User: The target is a DUF4258 domain-containing protein from Chloroflexota, possibly just one domain of it.

Target sequence: MSLRDIQERIQTNNYCLTRHALEECRARQIRLQDVKDAVSNGKVIETHVDDWGFDCFLVAGERFKGDVIHVACKIVEDVLQINMVYYPHPHLWEIDRKRKKR

Starting nanobody: QVQLVESGGGLVQAGGSLRLSCVVSGSVSGNISVGWYRQAPGKQRELVAAIDSEGTAGYVDSVKGRFTISKDNAKKTVYLQMNSLKPEDTADYFCNLRAYAFRLIDVWGQGTQVTVSS

The predicted pose of the binder on its target:
Amino acid sequence: MSLRDIQERIQTNNYCLTRHALEECRARQIRLQDVKDAVSNGKVIETHVDDWGFDCFLVAGERFKGDVIHVACKIVEDVLQINMVYYPHPHLWEIDRKRKKR
Amino acid sequence: QVQLVESGGGLVQAGGSLRLSCVVSGSVSGNISVGWYRQAPGKQRELVAAIDSEGTAGYVDSVKGRFTISKDNAKKTVYLQMNSLKPEDTADYFCNLRAYAFRLIDVWGQGTQVTVSS
């Protein structure tokens, strides 16, 4: 399973977000379009197979305006399931935001 | 199960130094980010210094040049070296560990008190 296969599922709406992923997006004001954009321009930086045999992927990509996010996802019965969305360096990210507010 | 224990706080004269330690117990992997926070009486907890898994460090302006965050991976310890301490640095100091992979780990220590006398 390749990055193109992940991106194709995003483009054809053959994906879902878990409740946890939606809650994390809301808490960090990450829109669904941001997730789609990050997957579309991103790259797979980690892969593994979970205890249930599902292929798991960590995609690093940029939101609109250049912010990097990570999207953790897996393939469940040919559907892309998005399990987590987060900023990769949350403490450094918080410091950078404070600095820019000056 | 991941746990954090801070140590190294105490009473120090203005201009003095202290080194805080945050010892990580348990297994954690992935993108590890550690932040040192402080909370003075009646104030909100604030981040003062951060370090990521690659060793990149960052500081808020109020401590830049005086505080240094570092880590020792073999000892699973994150340090905060605090120099040129001021009375306004008086606070409870906490470390927070966040690690991301396919699950979020977000753990706080119980804190260590730093008191800077004038």

Where is the site?

Advisor: It spans a strand surface including target His48, Cys56, Phe57, Ala72, Met84 and Tyr86, a loop carrying Pro88 and His89, and a helical stretch starting with Pro90, His91 and Leu92. All structures and binding effects discussed here are computed predictions, and none is measured. Numbering runs sequentially along each chain and follows no antibody scheme. Each round makes replacements in the baseline, the best nanobody so far.

User: The first round is p.Ala50Phe in CDR2, where alanine rests against target His91 and Leu92. What happens?

Advisor: The variant is inferior by the score. No reliable binding arrangement emerges, so its contacts are unknown, but the ring probably needs more room than the helix allows.

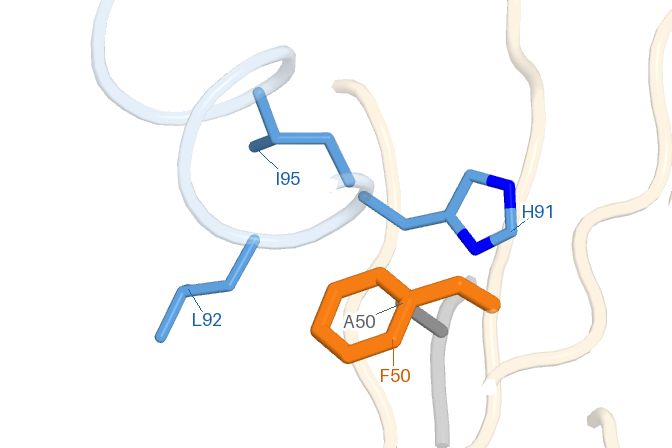
The p.Ala50Phe replacement with target His91, Leu92 and Ile95, showing the old side chain in gray, the new in orange and target residues in blue. Here and below, any dashes link polar atoms that lie close in one sampled model; the text follows the consensus of the predictions, so the two can differ.

User: What about p.Ala101Gly with p.Phe102Trp in CDR3? Ala101 grazes target Ala72 and Tyr86, while Phe102 lies on His48, Cys56, Phe57 and Ala72.

Advisor: This pair is superior by the score and becomes the baseline. Trp102 also reaches target Cys73, Lys74 and Asn83 and hydrogen-bonds to the Phe57 backbone, while Gly101 makes little contact. Binder Asn31 gains a hydrogen bond to the target Pro88 backbone, and binder Ser33 loses its backbone bond to His91. Tryptophan's broader ring and NH donor plausibly suit these strands, though glycine may contribute.

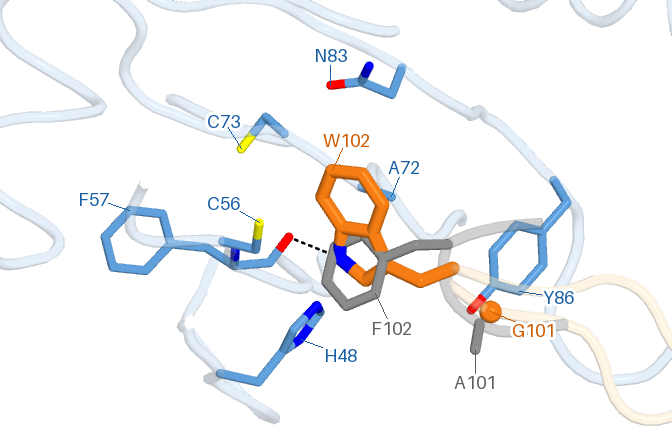
The p.Phe102Trp and p.Ala101Gly replacements with target His48, Phe57, Asn83 and Tyr86.

User: Next are p.Arg98Lys and p.Tyr100Arg in CDR3. Arg98 contacts target Pro90 and His91, and Tyr100 contacts Tyr86 and Pro90.

Advisor: The score is about level, so the baseline stays. Both new residues keep those partners, and binder Gly101 gains a backbone hydrogen bond to target Tyr86. Arg100, however, sits near target Arg28, where repulsion may offset any gain.

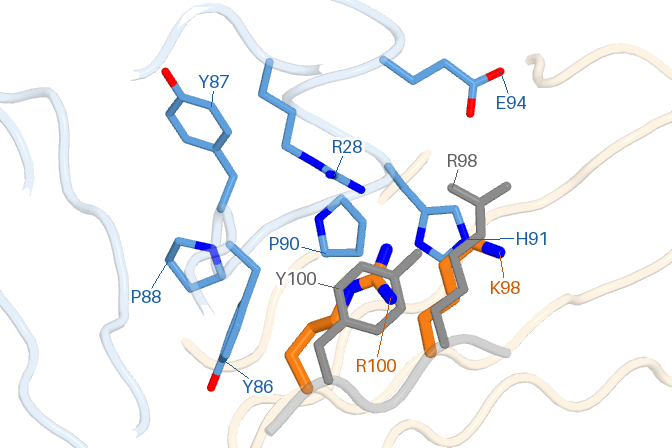
The p.Tyr100Arg and p.Arg98Lys replacements with target Arg28, Tyr86, Pro90 and His91.

User: In CDR1, Ser33 touches target Pro90 and hydrogen-bonds to His91. How does p.Ser33Thr fare?

Advisor: It is far inferior by the score, and the nanobody cannot be placed with confidence. Threonine retains the hydroxyl, which suggests that its extra methyl is hard to accommodate.

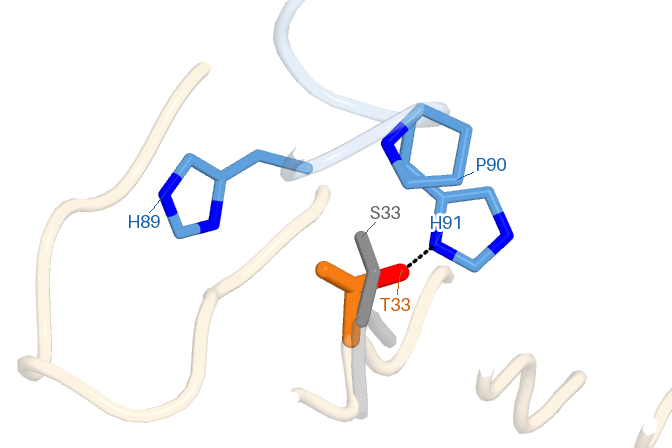
The p.Ser33Thr replacement with target His89, Pro90 and His91.

User: And p.Gly101Leu with p.Trp102Phe? Gly101 skims target Met84 and Tyr86, while Trp102 covers the strands and bonds to the Phe57 backbone.

Advisor: By the score, that is inferior. Leu101 only brushes target Glu46 and Leu58. Phe102 contacts Cys56, Phe57 and Ala72 without the hydrogen bond. The smaller footprint is a likely cause, although leucine's effect cannot be separated.

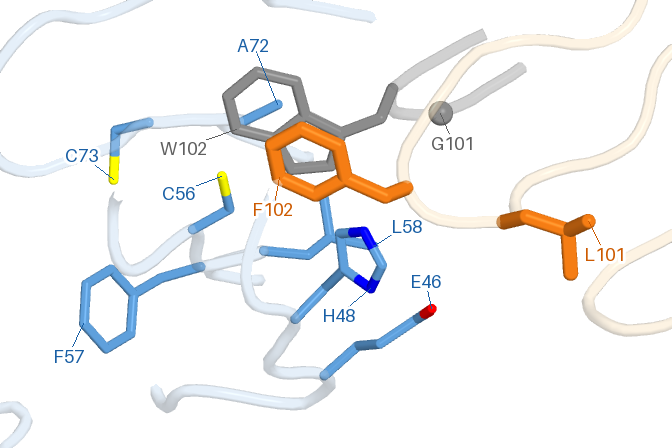
The p.Trp102Phe and p.Gly101Leu replacements with target Glu46, Cys56, Phe57 and Leu58.

User: What of p.Val34Gln in CDR1 with p.Gly101Asp? Val34 hardly meets target His91, and Gly101 lightly contacts Met84 and Tyr86.

Advisor: The result is inferior by the score. Gln34 and Asp101 make backbone hydrogen bonds to target His91 and Tyr86, respectively, but binder Asn31 loses its bond. Asp101 also lies near target Glu46, and the like charges may repel.

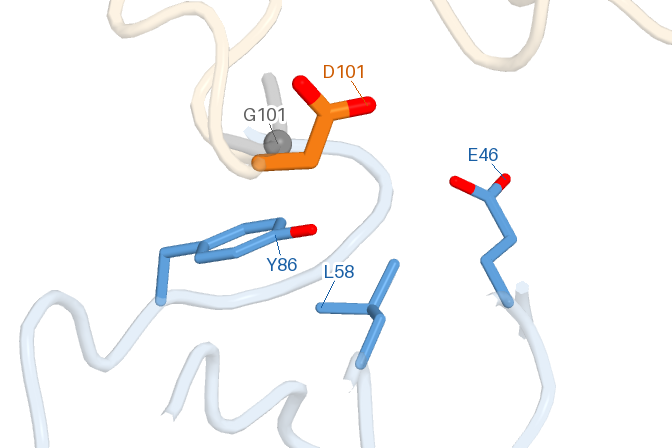
The p.Gly101Asp replacement with target Glu46, Leu58 and Tyr86.

User: Tyr59 in CDR2 makes a backbone hydrogen bond to target Arg99. What does p.Tyr59Phe do?

Advisor: It leaves the score essentially unchanged and is not kept. Phe59 lacks that bond and just grazes target Ile95, so the bond and the tyrosine hydroxyl both seem dispensable.

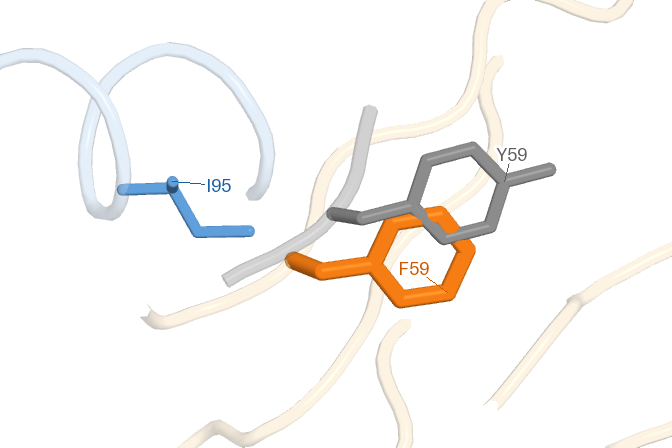
The p.Tyr59Phe replacement with target Ile95.

User: Consider p.Ser33Glu with p.Leu104Asn. Ser33 engages target Pro90 and His91, and Leu104 in CDR3 leans on Met84.

Advisor: Together they are inferior by the score. Glu33 hydrogen-bonds to target His91 and the Leu92 backbone, and Asn104 still meets Met84. However, binder Asn31 and Tyr37 lose their bonds to target Pro88 and Glu94. Glutamate may displace its neighbours, or polar asparagine may suit the methionine poorly.

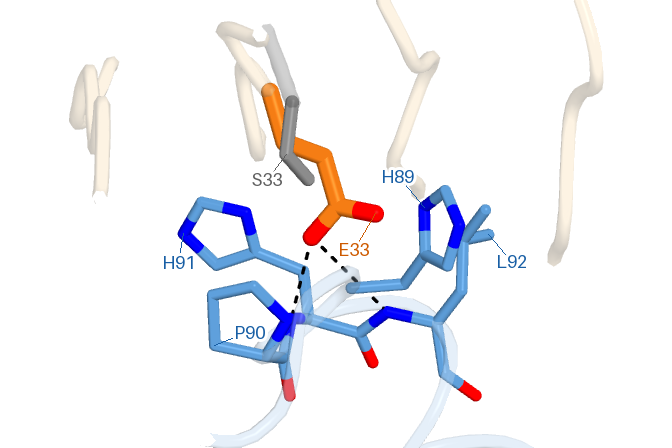
The p.Ser33Glu replacement with target His89, Pro90, His91 and Leu92.

User: How about p.Asn31Tyr in CDR1 with p.Trp102Ser? The old residues bond to the target backbone at Pro88 and Phe57, and tryptophan also covers the strands.

Advisor: This variant is far inferior by the score and yields no dependable complex. Removing the large ring probably sacrifices much packing, though losing asparagine's amide could also matter.

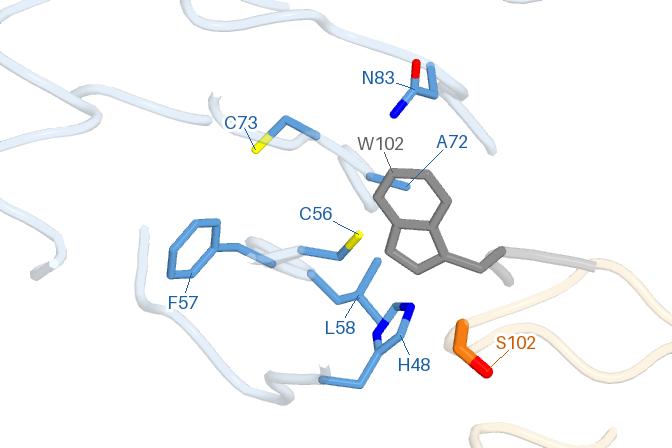
The p.Trp102Ser replacement with target His48, Cys56, Phe57 and Ala72.

User: Now take p.Gly58Phe in CDR2 with p.Arg98Leu. Gly58 skims target Leu92 and Ile95, while Arg98 lies against Pro90 and His91.

Advisor: The score rates it far inferior. With the binding geometry uncertain, contacts cannot explain why. Crowding by phenylalanine and a poor fit for branched leucine are both possible.

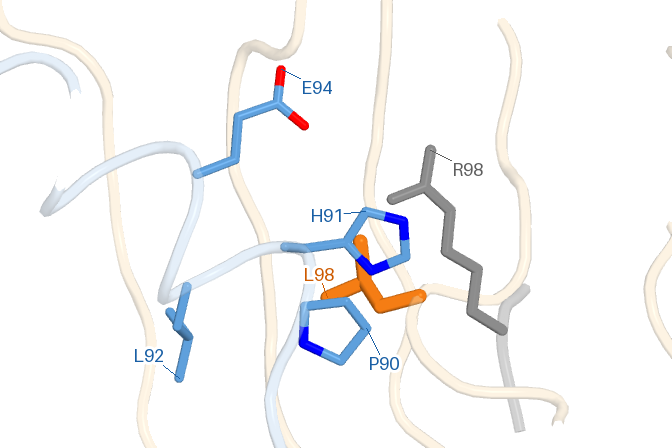
The p.Arg98Leu replacement, overlaid on the earlier design's pose, with target Pro90, His91, Leu92 and Glu94.

User: What if p.Arg98Lys accompanies p.Leu104Met? Arg98 touches target Pro90 and His91, and Leu104 touches Met84.

Advisor: That combination is superior by the score, and both replacements enter the baseline. Each keeps its partners, while binder Asp61 gains a salt bridge to target Arg102. Flexible methionine may fit better against Met84, but neither replacement is tested alone.

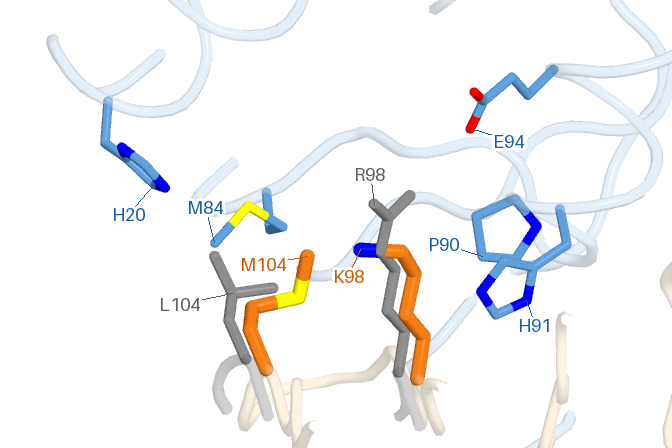
The p.Arg98Lys and p.Leu104Met replacements with target Met84, Pro90 and His91.

User: Binder Tyr100 sits against target Tyr86 and Pro90, with a backbone hydrogen bond to Tyr86. What follows from p.Tyr100Met?

Advisor: It is superior by the score and is carried forward. Met100 keeps both packing partners, the backbone bond to Tyr86 now comes from binder Gly101, and Trp102 reaches target Met84. A pliable nonpolar chain may let CDR3 settle more closely.

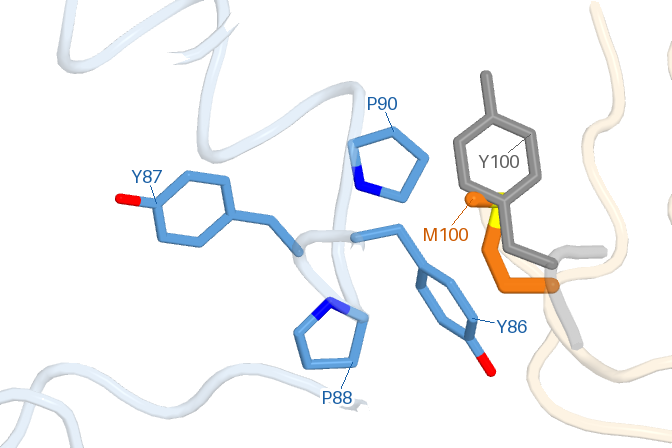
The p.Tyr100Met replacement with target Tyr86, Pro88 and Pro90.

User: And p.Ser33Tyr with p.Met100Ser? Ser33 contacts target Pro90 and His91, and Met100 spans Tyr86 and Pro90.

Advisor: By the score, the pair is far inferior, with no trustworthy placement. Tyrosine may overfill a tight spot, while serine may leave nonpolar surface uncovered.

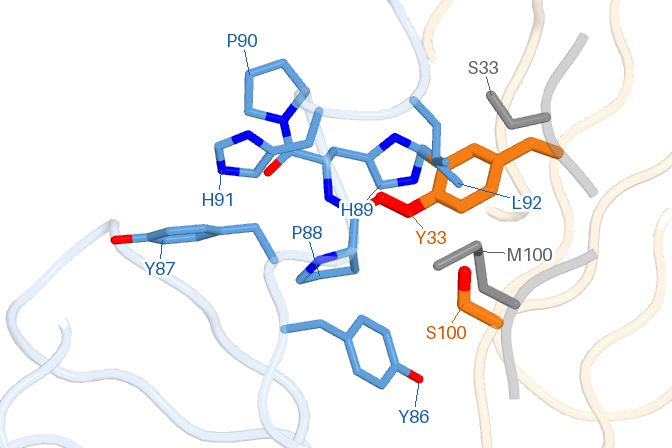
The p.Ser33Tyr and p.Met100Ser replacements with target Tyr86, Pro90 and His91.

User: Next come p.Asp52Leu in CDR2 and p.Met104Trp. Asp52 hydrogen-bonds to target His89 and touches Leu92, while Met104 rests on Met84 and Tyr86.

Advisor: They prove inferior by the score. Leu52 keeps the packing but cannot make the bond, and Trp104 scarcely reaches Met84. Binder Asn31, Ser33 and Thr56 also lose contacts, suggesting that lost polarity, added bulk or both unsettle the interface.

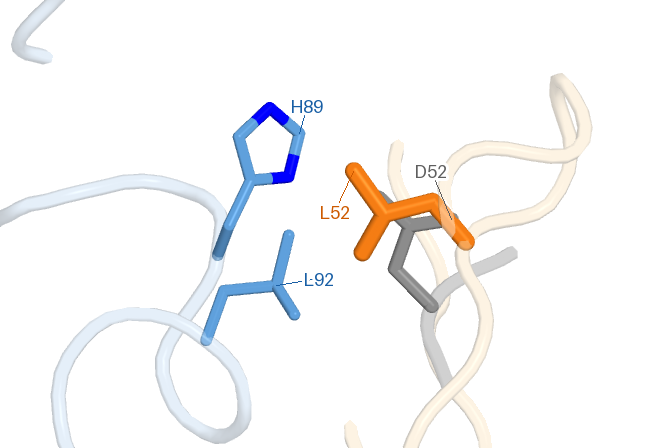
The p.Asp52Leu replacement with target His89 and Leu92.

User: What does p.Ala50Ser do, where alanine meets target His91 and Leu92?

Advisor: It makes the design far inferior by the score. Ser50 retains only His91, and binder Met104 loses its packing against target Tyr86. A hydroxyl may be costly to bury beside leucine.

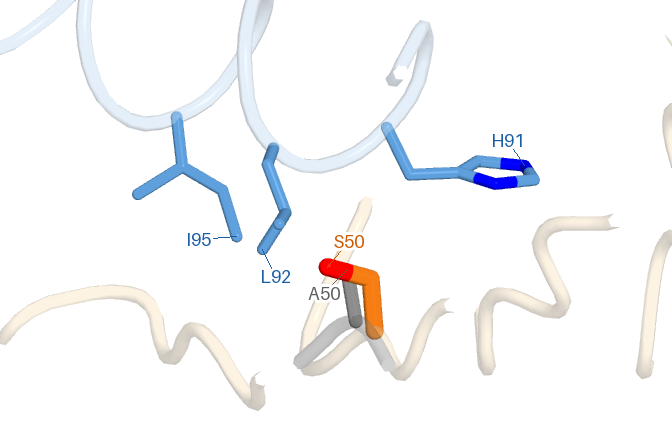
The p.Ala50Ser replacement with target His91, Leu92 and Ile95.

User: How do p.Thr56Val in CDR2 and p.Asn96Gly in CDR3 fare? Thr56 touches target Leu92, and Asn96 hydrogen-bonds to His91.

Advisor: They are far inferior by the score. Val56 still contacts Leu92, but Gly96 loses the His91 bond, although binder Tyr37 gains one. The missing amide is the likelier cause, without valine being ruled out.

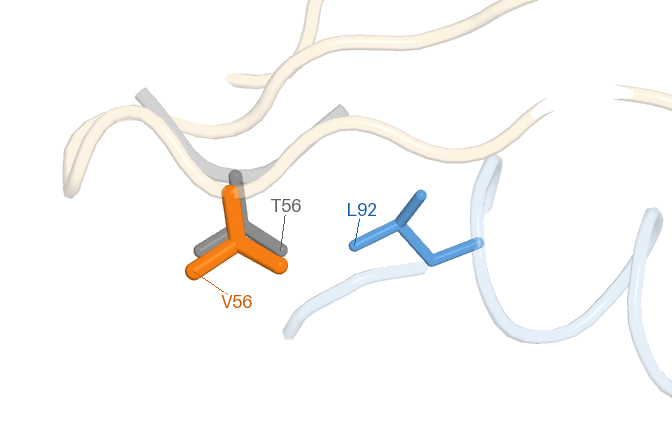
The p.Thr56Val replacement with target Leu92.

User: What about p.Ala50Gly with p.Asp52Ser? Ala50 contacts target His91 and Leu92, while Asp52 bonds to His89 and touches Leu92.

Advisor: The score marks this as far inferior. Gly50 only skims the helix, Ser52 touches His89 without bonding, and binder Trp102 loses target Met84. The smaller residues probably leave this patch underfilled.

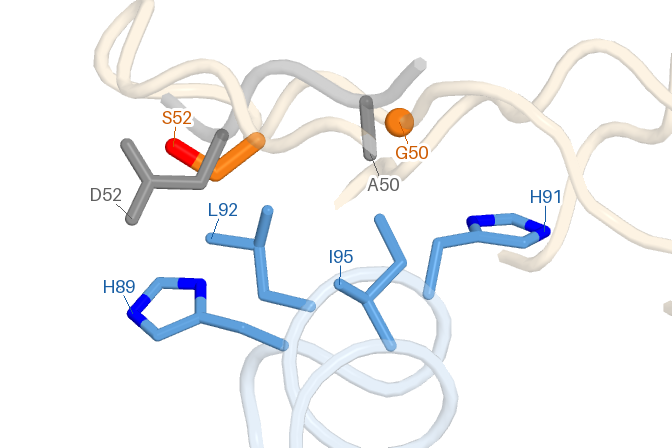
The p.Asp52Ser and p.Ala50Gly replacements with target His89, His91 and Leu92.

User: And p.Asn31Ile with p.Lys98Arg? Binder Asn31 touches target Pro88 and bonds to its backbone, while binder Lys98 lies on Pro90 and His91.

Advisor: This is far inferior by the score, and no credible binding mode appears. Earlier baselines accommodate Arg98, so suspicion falls on isoleucine, whose side chain cannot hydrogen-bond, though the round does not isolate it.

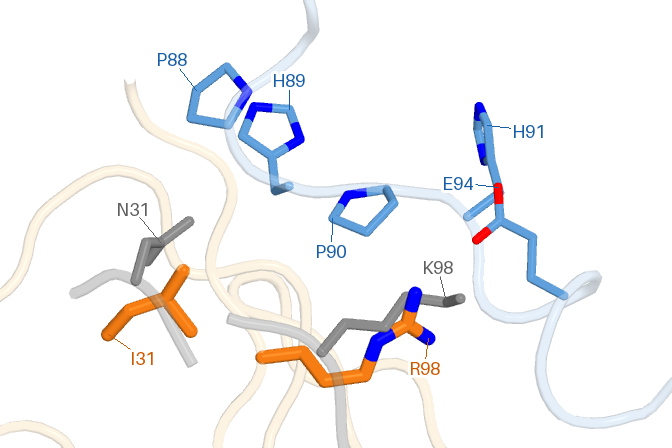
The p.Lys98Arg and p.Asn31Ile replacements with target Pro88, Pro90 and His91.

User: Which design is best overall?

Advisor: The one carrying p.Arg98Lys, p.Tyr100Met, p.Ala101Gly, p.Phe102Trp and p.Leu104Met. It is far superior to the start by the score, and its interface is predicted with moderate confidence.

Its sequence: QVQLVESGGGLVQAGGSLRLSCVVSGSVSGNISVGWYRQAPGKQRELVAAIDSEGTAGYVDSVKGRFTISKDNAKKTVYLQMNSLKPEDTADYFCNLKAMGWRMIDVWGQGTQVTVSS

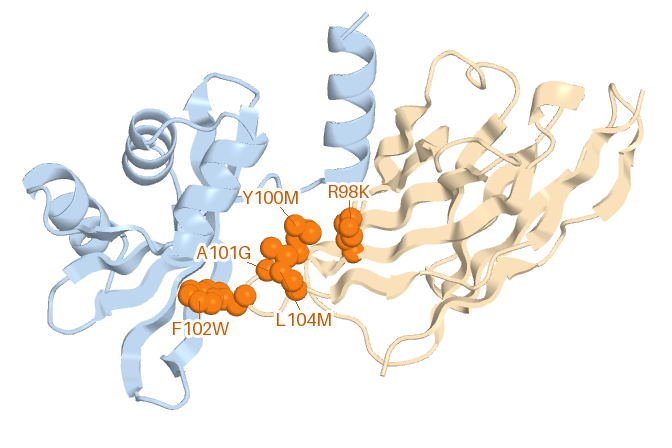
The whole final complex, with the target pale blue, the binder pale orange and side chains that differ from the start as orange spheres.

User: What does this target want from a binder?

Advisor: Over the target strands, the predictions favor tryptophan at binder position 102, packing broadly and bonding to the Phe57 backbone, with glycine beside it. They favor flexible, nonpolar methionines at binder positions 100 and 104 across target Met84, Tyr86 and Pro90, alongside binder Lys98. Of these gains, only Met100 is isolated.

Around the target loop and helix, they favor small binder residues, Ser33 and Ala50, and short polar partners: binder Asn31 for the Pro88 backbone, Asp52 for His89 and Asn96 for His91.

They disfavor extra bulk at binder positions 33 and 50, and a hydroxyl at 50. Paired replacements also argue, less directly, against shrinking Trp102, removing those polar partners or placing like charges near target Glu46 and Arg28.